# Fitting an antibody to an acidic, glycine-rich loop

A loop made largely of glutamates and very small residues poses an awkward chemical problem: carboxylates are costly to take out of water, and glycines offer little to grip except backbone. Such a loop, with neighbouring helix and strand surfaces, forms the site on this target, a putative Se/S carrier protein-like domain-containing protein from Anaerococcus. The binder is an antibody Fv.

Target sequence: MKLVAGFDTTNDALLMENFCKNKKINGELIPVPEEFGAGCGLAFRFDDENFEKIKKILNDENISYKILKILDI

Starting Fv: VH: QVQLVQSGAEVKKPGASVKVSCKASGYTSTSYWINWVRQAPRQGLEWMGMISFEDGETRYAQKFKDRVTMTRDTSTSTVYMELSSLRSEDTAVYYCARLNVVTRNGEATAYWGQGTLVTVSS VL: DIVMTQTPLSLSVTPGQPASISCRSSESLLQRPDLLPLYWYLHKPGQPPQLLIYLLSKRASGVPDRFSGSGSGTDFTLKISRVEAEDVGVYYCMQRVQGPLTFGGGTKVEIK

In silico complex, binder last:
């Protein structure tokens, strides 16, 4: 099970990738999973299994995303 | 095997509405979105919007926002696209589709319904 | 909305010869080519469209290696190294960089 973020634009997906690199949060951009109705074809998969820690960091830093889901990928 | 099967062709008068169905089969998951794409005669493909089968959330292209309604019926694994206030330029083949599905091998594919011809004429 | 413009409108190709189809976007798309959400579909007569290329250059499941996608900025290309009879149909590019999803106008490929 992995936490995955979806976005309205590819620019937002790239901003998430850069944010995670700067904060040393492991993850990568992936093709958007079908479970998402995000507006763009990219999603970000977090490799850290502490989902609540990740959600808190994203909220505290006000990082833009459209949707978060936990997926078996 | 994954299939999307659509309702049959329809003939409508201007001002009427049409409701096209798209039944999904061969799926074990409900976590997917169905896109609606149309093609008018001698025209290209045009994205109309999408609906989540799981929770019914919809997203509509701005051009169609005021005239399109998408719904789903979980008991029959069916989604619907209804287009109102039809005009002659709405004559088209309407497709339901899963545009980008990741396979077990990590590659991608797409699944499209067979298309539904809607003809709008006086 | 991002407008996708395809050229040519049609091609007539001798079997075994290459074909090249151009798709141009109305604004510069993402400059990360390994992850650019640009897609190519083939609409064969009497069939629904099928996915050929996703993420600019990756072939979809079951697509032969004679199909390749490339490009950057506003200019994108689908190449068929050796056209076969089964390749007849209308080819569409599509972008998913941002909503709404938009398709190119199509390029019809015929065998002469």
């Amino acid at each position: 099970m992995k936490l995955v973020a979806g976005f309205d634009t590819t620019n937002d997906a790239l901003l998430m990738e850069n944010f995670c690199k700067n904060k040393k949060i492991n993850g990568e951009l992936i093709p958007v999973p079908e479970e998402f109705g995000a507006g763009c074809g990219l999603a970000f998969r977090f490799d850290d299994e502490n989902f609540e820690k990740i959600k808190k960091i994203l909220n505290d830093e006000n990082i833009s995303y459209k949707i978060l889901k936990i997926l078996d990928i | 095997q994954v299939q999307l099967v659509q309702s049959g062709a329809e003939v409508k008068k201007p001002g009427a509405s049409v409701k096209v169905s798209c039944k999904a089969s061969g799926y074990t998951s409900t976590s997917y979105w169905i896109n609606w794409v149309r093609q008018a005669p001698r025209q290209g493909l045009e994205w109309m919007g999408m609906i989540s089968f799981e929770d019914g959330e919809t997203r509509y292209a701005q051009k169609f926002k005021d005239r399109v309604t998408m719904t789903r019926d979980t008991s029959t694994s069916t989604v619907y696209m209804e287009l109102s206030s039809l005009r002659s330029e709405d004559t088209a083949v309407y497709y339901c589709a899963r545009l980008n599905v990741v396979t077990r091998n990590g590659e991608a594919t797409a699944y499209w319904g067979q298309g539904t011809l809607v003809t709008v004429s006086s | 909305d991002i407008v996708m413009t395809q050229t040519p409108l049609s091609l007539s190709v001798t079997p075994g010869q290459p074909a090249s189809i151009s798709c141009r976007s109305s604004e510069s798309l993402l400059q990360r080519p390994d992850l650019l959400p640009l897609y190519w579909y083939l609409h064969k007569p009497g069939q629904p469209p099928q996915l050929l290329i996703y993420l600019l250059s990756k072939r979809a499941s079951g697509v032969p290696d004679r199909f390749s996608g490339s490009g950057s900025g506003t200019d994108f290309t689908l190449k068929i190294s050796r056209v076969e009879a089964e390749d007849v149909g209308v080819y569409y590019c599509m972008q998913r960089v941002q909503g709404p999803l938009t398709f190119g106008g199509g390029t019809k490929v015929e065998i002469k």

All structures and outcomes here are computed predictions, and none has been measured. Numbering is sequential along each chain. Antibody residues are labelled heavy or light, and unlabelled residues belong to the target. Each trial is compared with the parent, the best design up to that point.

## Trial 1: light Leu30Arg

Light Leu30, in CDR-L1, has no consistent partner on the target. With arginine there, the ranking is essentially unchanged and the parent stays. The new side chain only grazes Thr10 and Leu14, probably too little contact to matter.

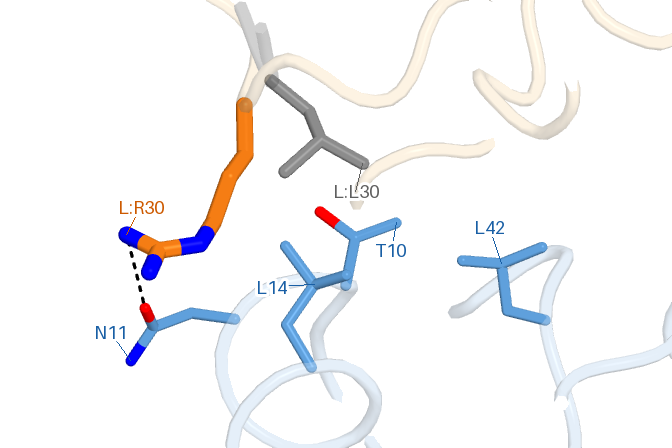
Light Leu30Arg near Thr10 and Leu14, with the old side chain gray, the new one orange and target residues blue. Throughout, dashed lines are the polar contacts of just the one model drawn; the description keeps to bonds found in a majority of the models.

## Trial 2: heavy Trp33Tyr + light Asp34Leu

Heavy Trp33 in CDR-H1 lies against Phe36 and Gly37 and hydrogen-bonds to the Glu35 backbone, while light Asp34 in CDR-L1 makes no regular contact. The pair ranks lower and is dropped. Tyrosine keeps the packing but loses the hydrogen bond, and leucine finds no partner. Heavy Arg59 also loses its bond to the Gly37 backbone. Poorer backbone recognition may contribute, though either replacement could be responsible.

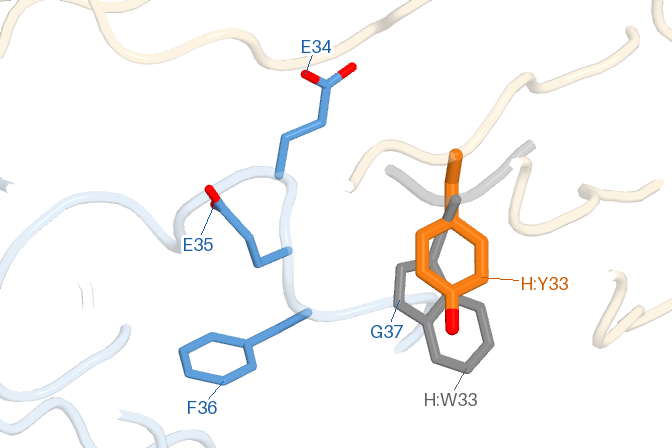
Heavy Trp33Tyr beside Glu35, Phe36 and Gly37.

## Trial 3: heavy Trp33Ser + heavy Arg98Asn

The same tryptophan goes, together with the CDR-H3 arginine that forms a salt bridge with Glu34. The combination is predicted to be tolerated, without displacing the parent. Serine merely brushes the loop, and asparagine makes no lasting contact. New salt bridges, from heavy Glu54 to Lys69 and heavy Glu57 to Lys66, may compensate.

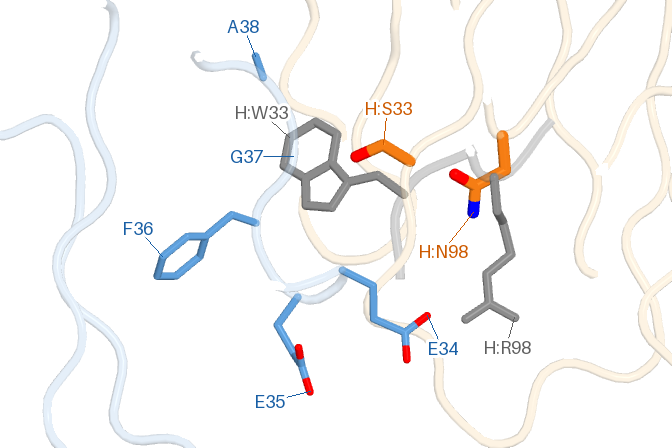
Heavy Trp33Ser + heavy Arg98Asn along the stretch from Glu34 to Ala38.

## Trial 4: light Leu30Ala + light Gln98Tyr

Light Leu30 has no settled contact, and light Gln98 in CDR-L3 skims Asp8, Thr9 and Gly39. Predicted binding is weaker, so neither replacement is kept. The variant cannot be placed reliably on the target, leaving no contacts to explain the result.

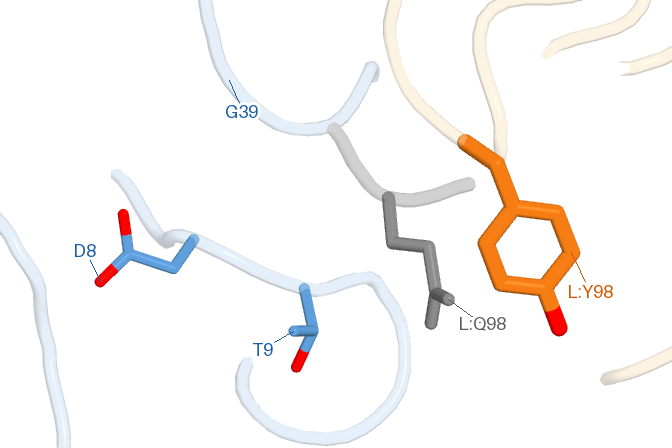
Light Gln98Tyr near Asp8, Thr9 and Gly39.

## Trial 5: light Arg32Gly

Light Arg32 in CDR-L1 forms a salt bridge with the helix residue Glu17, while lying close to the like charge of Lys21. Glycine is predicted to be severely damaging and is discarded. The binding geometry becomes uncertain. Plausibly the salt bridge anchors CDR-L1, although glycine could also loosen the loop itself.

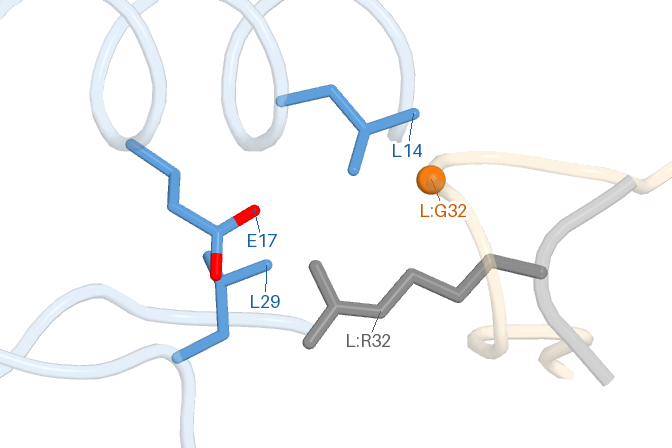
Light Arg32Gly, overlaid on the parent's pose, with Leu14, Glu17 and Leu29.

## Trial 6: light Leu30His + light Pro37Asn

Light Pro37 in CDR-L1 rests on Thr10, Gly41 and Leu42, whereas light Leu30 is unengaged. The variant ranks about level with the parent, which stays. Histidine gains no partner. Asparagine retains only Gly41 but hydrogen-bonds to its backbone, perhaps an even trade for the lost packing.

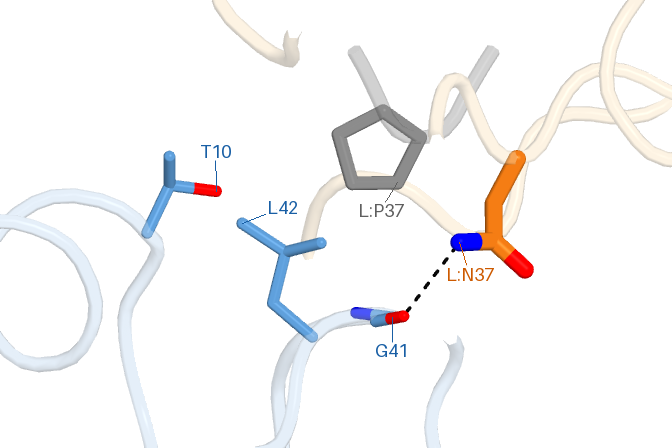
Light Pro37Asn with Thr10, Gly41 and Leu42.

## Trial 7: heavy Tyr32Phe + light Leu30Asp

Heavy Tyr32 in CDR-H1 leans on Glu34, and light Leu30 still lacks a partner. This pair is superior by the score and becomes the parent. Phenylalanine keeps the Glu34 contact, suggesting that the hydroxyl is dispensable, and aspartate makes no persistent contact in this model. The contacts do not explain the gain or assign it to either replacement.

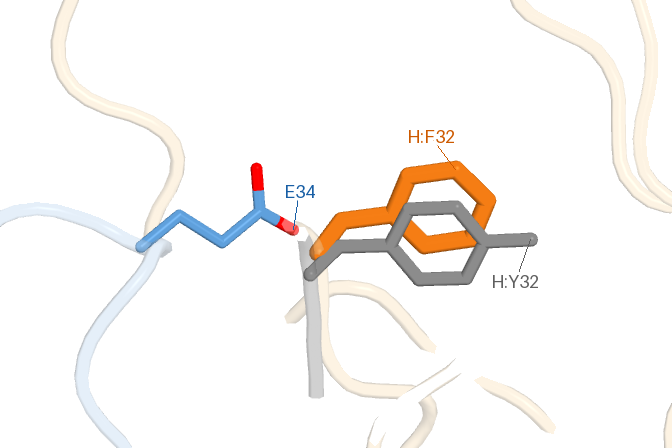
Heavy Tyr32Phe next to Glu34.

## Trial 8: light Gln31His + light Leu55Asn

Light Gln31 in CDR-L1 hydrogen-bonds to Thr10 and touches Leu14, while light Leu55 in CDR-L2 covers Pro31. Predicted affinity decreases, and the parent stands. Histidine keeps Leu14 but loses Thr10, and asparagine presents a polar amide to the nonpolar ring of Pro31. Either could account for the cost.

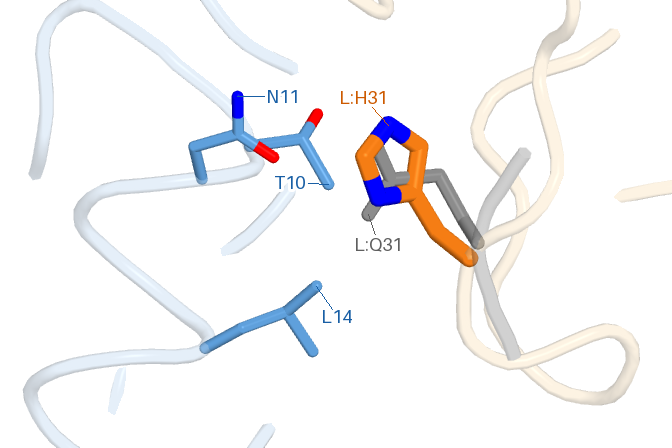
Light Gln31His beside Thr10, Asn11 and Leu14.

## Trial 9: heavy Ser29Phe

Heavy Ser29 in CDR-H1 makes no sustained contact with the target. Phenylalanine ranks higher and is carried forward. Its ring just reaches Glu34 and Glu35. Such light contact is a thin explanation, so the ring may also help to shape CDR-H1.

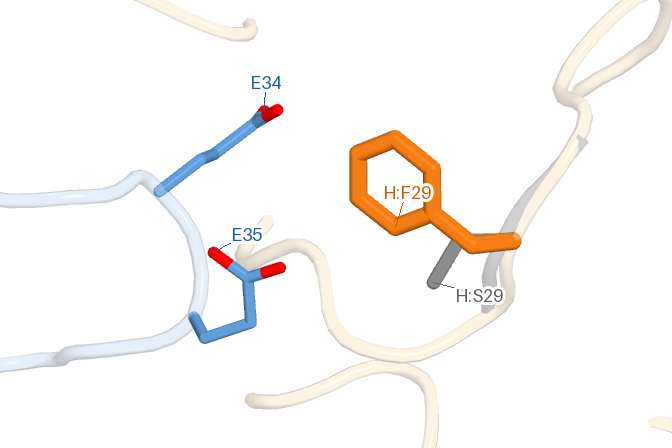
Heavy Ser29Phe near Glu34 and Glu35.

## Trial 10: heavy Thr109Lys + light Gly99Leu

Heavy Thr109 in CDR-H3 has no regular partner, and light Gly99 in CDR-L3 shares a backbone hydrogen bond with Gly39. Predicted binding is stronger, and both replacements enter the parent. Leucine exchanges that bond for packing against Gly39, whose lack of a side chain probably leaves room, while lysine stays unengaged. Meanwhile heavy Phe29 settles onto Glu34 as heavy Phe32 leaves it, and heavy Ser31 gains a backbone bond to Glu35. The gain may reflect this wider adjustment, and neither replacement can be credited alone.

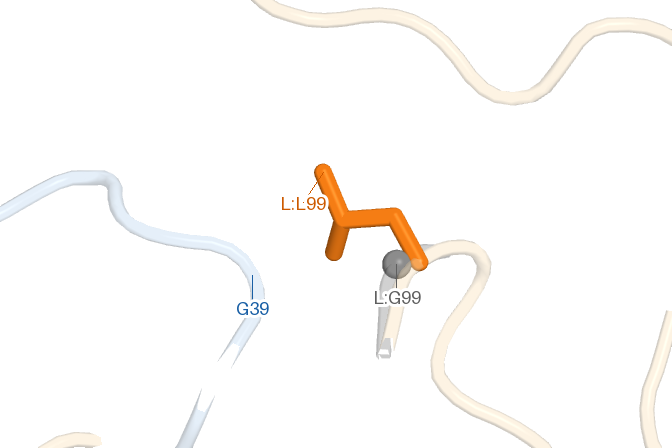
Light Gly99Leu beside Gly39.

## Trial 11: light Pro37Ile

In this parent, light Pro37 sits against Gly41 and Leu42. Isoleucine ranks far lower and is rejected. It keeps both contacts and adds Pro31, but the heavy chain loses ground, including the bond from heavy Ser31 to Glu35 and the salt bridge from heavy Arg59 to Asp8. Since asparagine is tolerated in trial 6, branched bulk shifting the fit seems likelier than a strict need for proline.

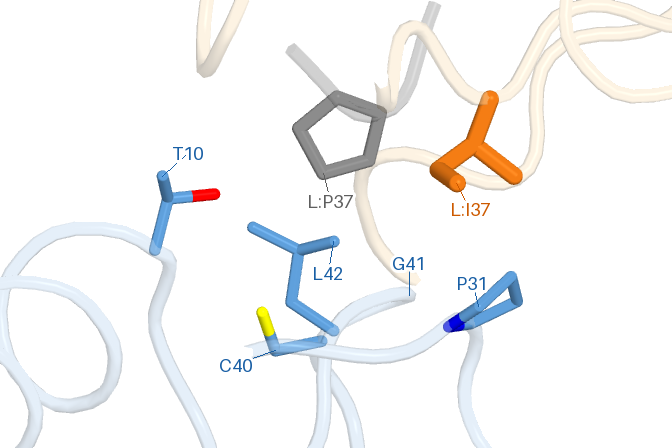
Light Pro37Ile among Pro31, Gly41 and Leu42.

## Trial 12: light Arg32Asn + light Val97Tyr

Light Arg32 lies along Leu14 and pairs with Glu17, and light Val97 in CDR-L3 bonds to Thr10, backbone to backbone. Predicted affinity decreases sharply, so the parent is retained. Tyrosine keeps that bond and adds contact with Thr10, but asparagine holds neither of arginine's partners, and light Pro37 leaves Gly41 and Leu42. Trial 5 points to the missing arginine as a likely cause, without clearing tyrosine.

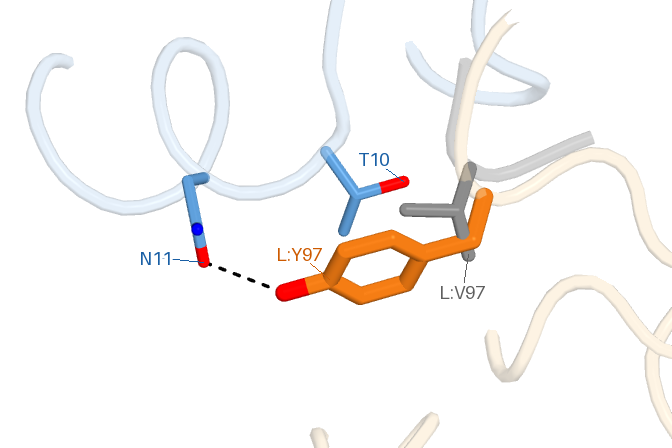
Light Val97Tyr next to Thr10 and Asn11.

## Trial 13: heavy Asn100Arg

Heavy Asn100 in CDR-H3 nestles against Val32, Pro33 and Glu34 and hydrogen-bonds to the backbones of Pro33 and Phe36. Arginine is far inferior by the score and is not kept. A bond to the Val32 backbone replaces that whole network. Even beside an acidic loop, a short, well-fitted amide appears to be worth more than added positive charge.

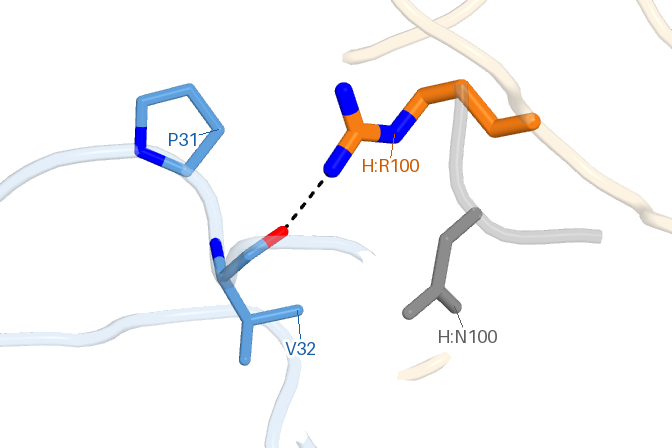
Heavy Asn100Arg near Pro31 and Val32, with the parent overlaid on the variant's pose.

## Trial 14: heavy Phe29Ser + heavy Arg104Lys

Heavy Phe29 rests on Glu34, and heavy Arg104 in CDR-H3 forms a salt bridge with Glu35. Predicted binding is much weaker, and the parent remains. Serine loses Glu34, lysine pairs with Asp72 instead of Glu35, and hydrogen bonds to the Glu35 and Pro33 backbones disappear. Undoing trial 9 probably explains part of the loss, while lysine's share is unresolved.

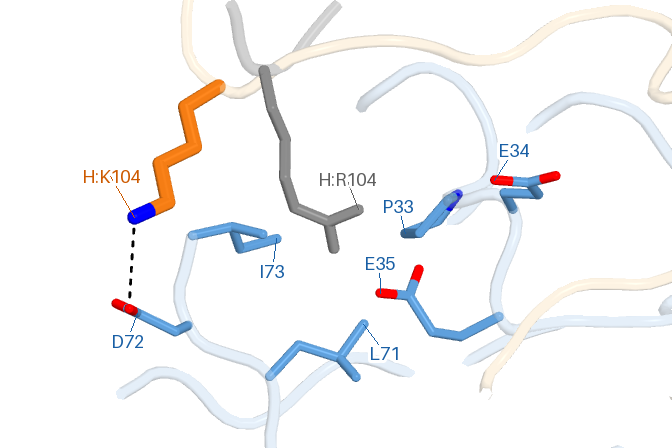
Heavy Arg104Lys with Glu34, Glu35 and Asp72.

## Trial 15: heavy Ser31Ile + light Asp30Leu

Heavy Ser31 in CDR-H1 touches Glu35 and shares a backbone hydrogen bond with it, and light Asp30 now contacts Thr10. Together the replacements are predicted to be strongly damaging, and they are dropped. Isoleucine still touches Glu35 but lacks the bond, heavy Phe29 leaves Glu34, and leucine meets Leu14 rather than Thr10. The branched isoleucine may disturb CDR-H1, though the light-chain reversion could also matter.

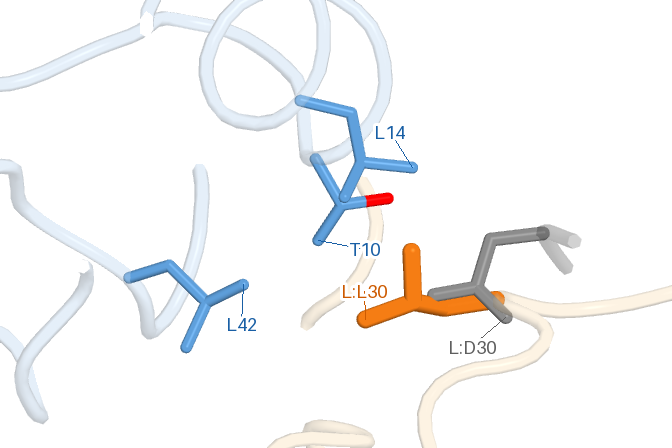
Light Asp30Leu near Thr10, Leu14 and Leu42.

## Heavy Ser29Phe + Tyr32Phe + Thr109Lys with light Leu30Asp + Gly99Leu

The best design overall comes from trial 10 and includes the replacements of trials 7 and 9. It ranks far higher than the start, and its interface is predicted with confidence.

Final Fv: VH: QVQLVQSGAEVKKPGASVKVSCKASGYTFTSFWINWVRQAPRQGLEWMGMISFEDGETRYAQKFKDRVTMTRDTSTSTVYMELSSLRSEDTAVYYCARLNVVTRNGEAKAYWGQGTLVTVSS VL: DIVMTQTPLSLSVTPGQPASISCRSSESLDQRPDLLPLYWYLHKPGQPPQLLIYLLSKRASGVPDRFSGSGSGTDFTLKISRVEAEDVGVYYCMQRVQLPLTFGGGTKVEIK

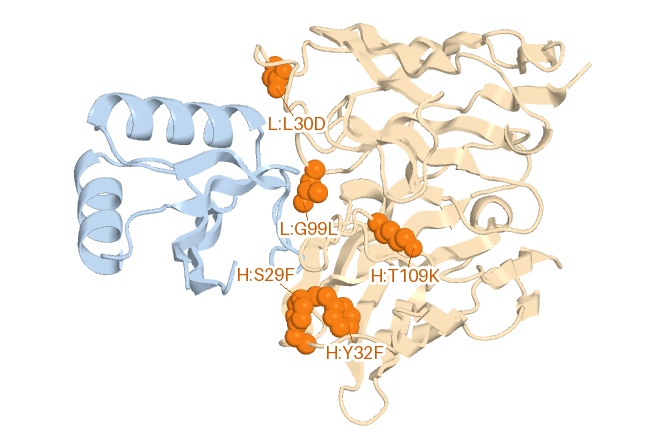
The final complex, with the target pale blue, the antibody pale orange and side chains that differ from the start as orange spheres.

## What this target wants from a binder

Along the acidic loop, the predictions favor backbone recognition supported by aromatic packing: a short amide at heavy 100, a small residue at heavy 31 and phenylalanine at heavy 29. Heavy Arg104 pairs with Glu35. Heavy Trp33 and heavy Arg98 also engage this loop, although losing both is tolerated in the starting design.

On the light chain, they favor arginine at light 32 facing Glu17 and a compact residue at light 37 over Gly41. Light Arg96 and light Val97 supply backbone bonds to Gly41 and Thr10. Support for light Asp30, light Gln31, light Leu55 and light Leu99, as for heavy Ser31 and heavy Arg104, comes only from paired replacements and is less certain.

The predictions argue against removing the partner of Glu17, lengthening the side chain at heavy 100, and adding branched bulk at light 37 or, more tentatively, heavy 31. An extra local contact seems a poor bargain when hydrogen bonds to the target's backbone are lost elsewhere.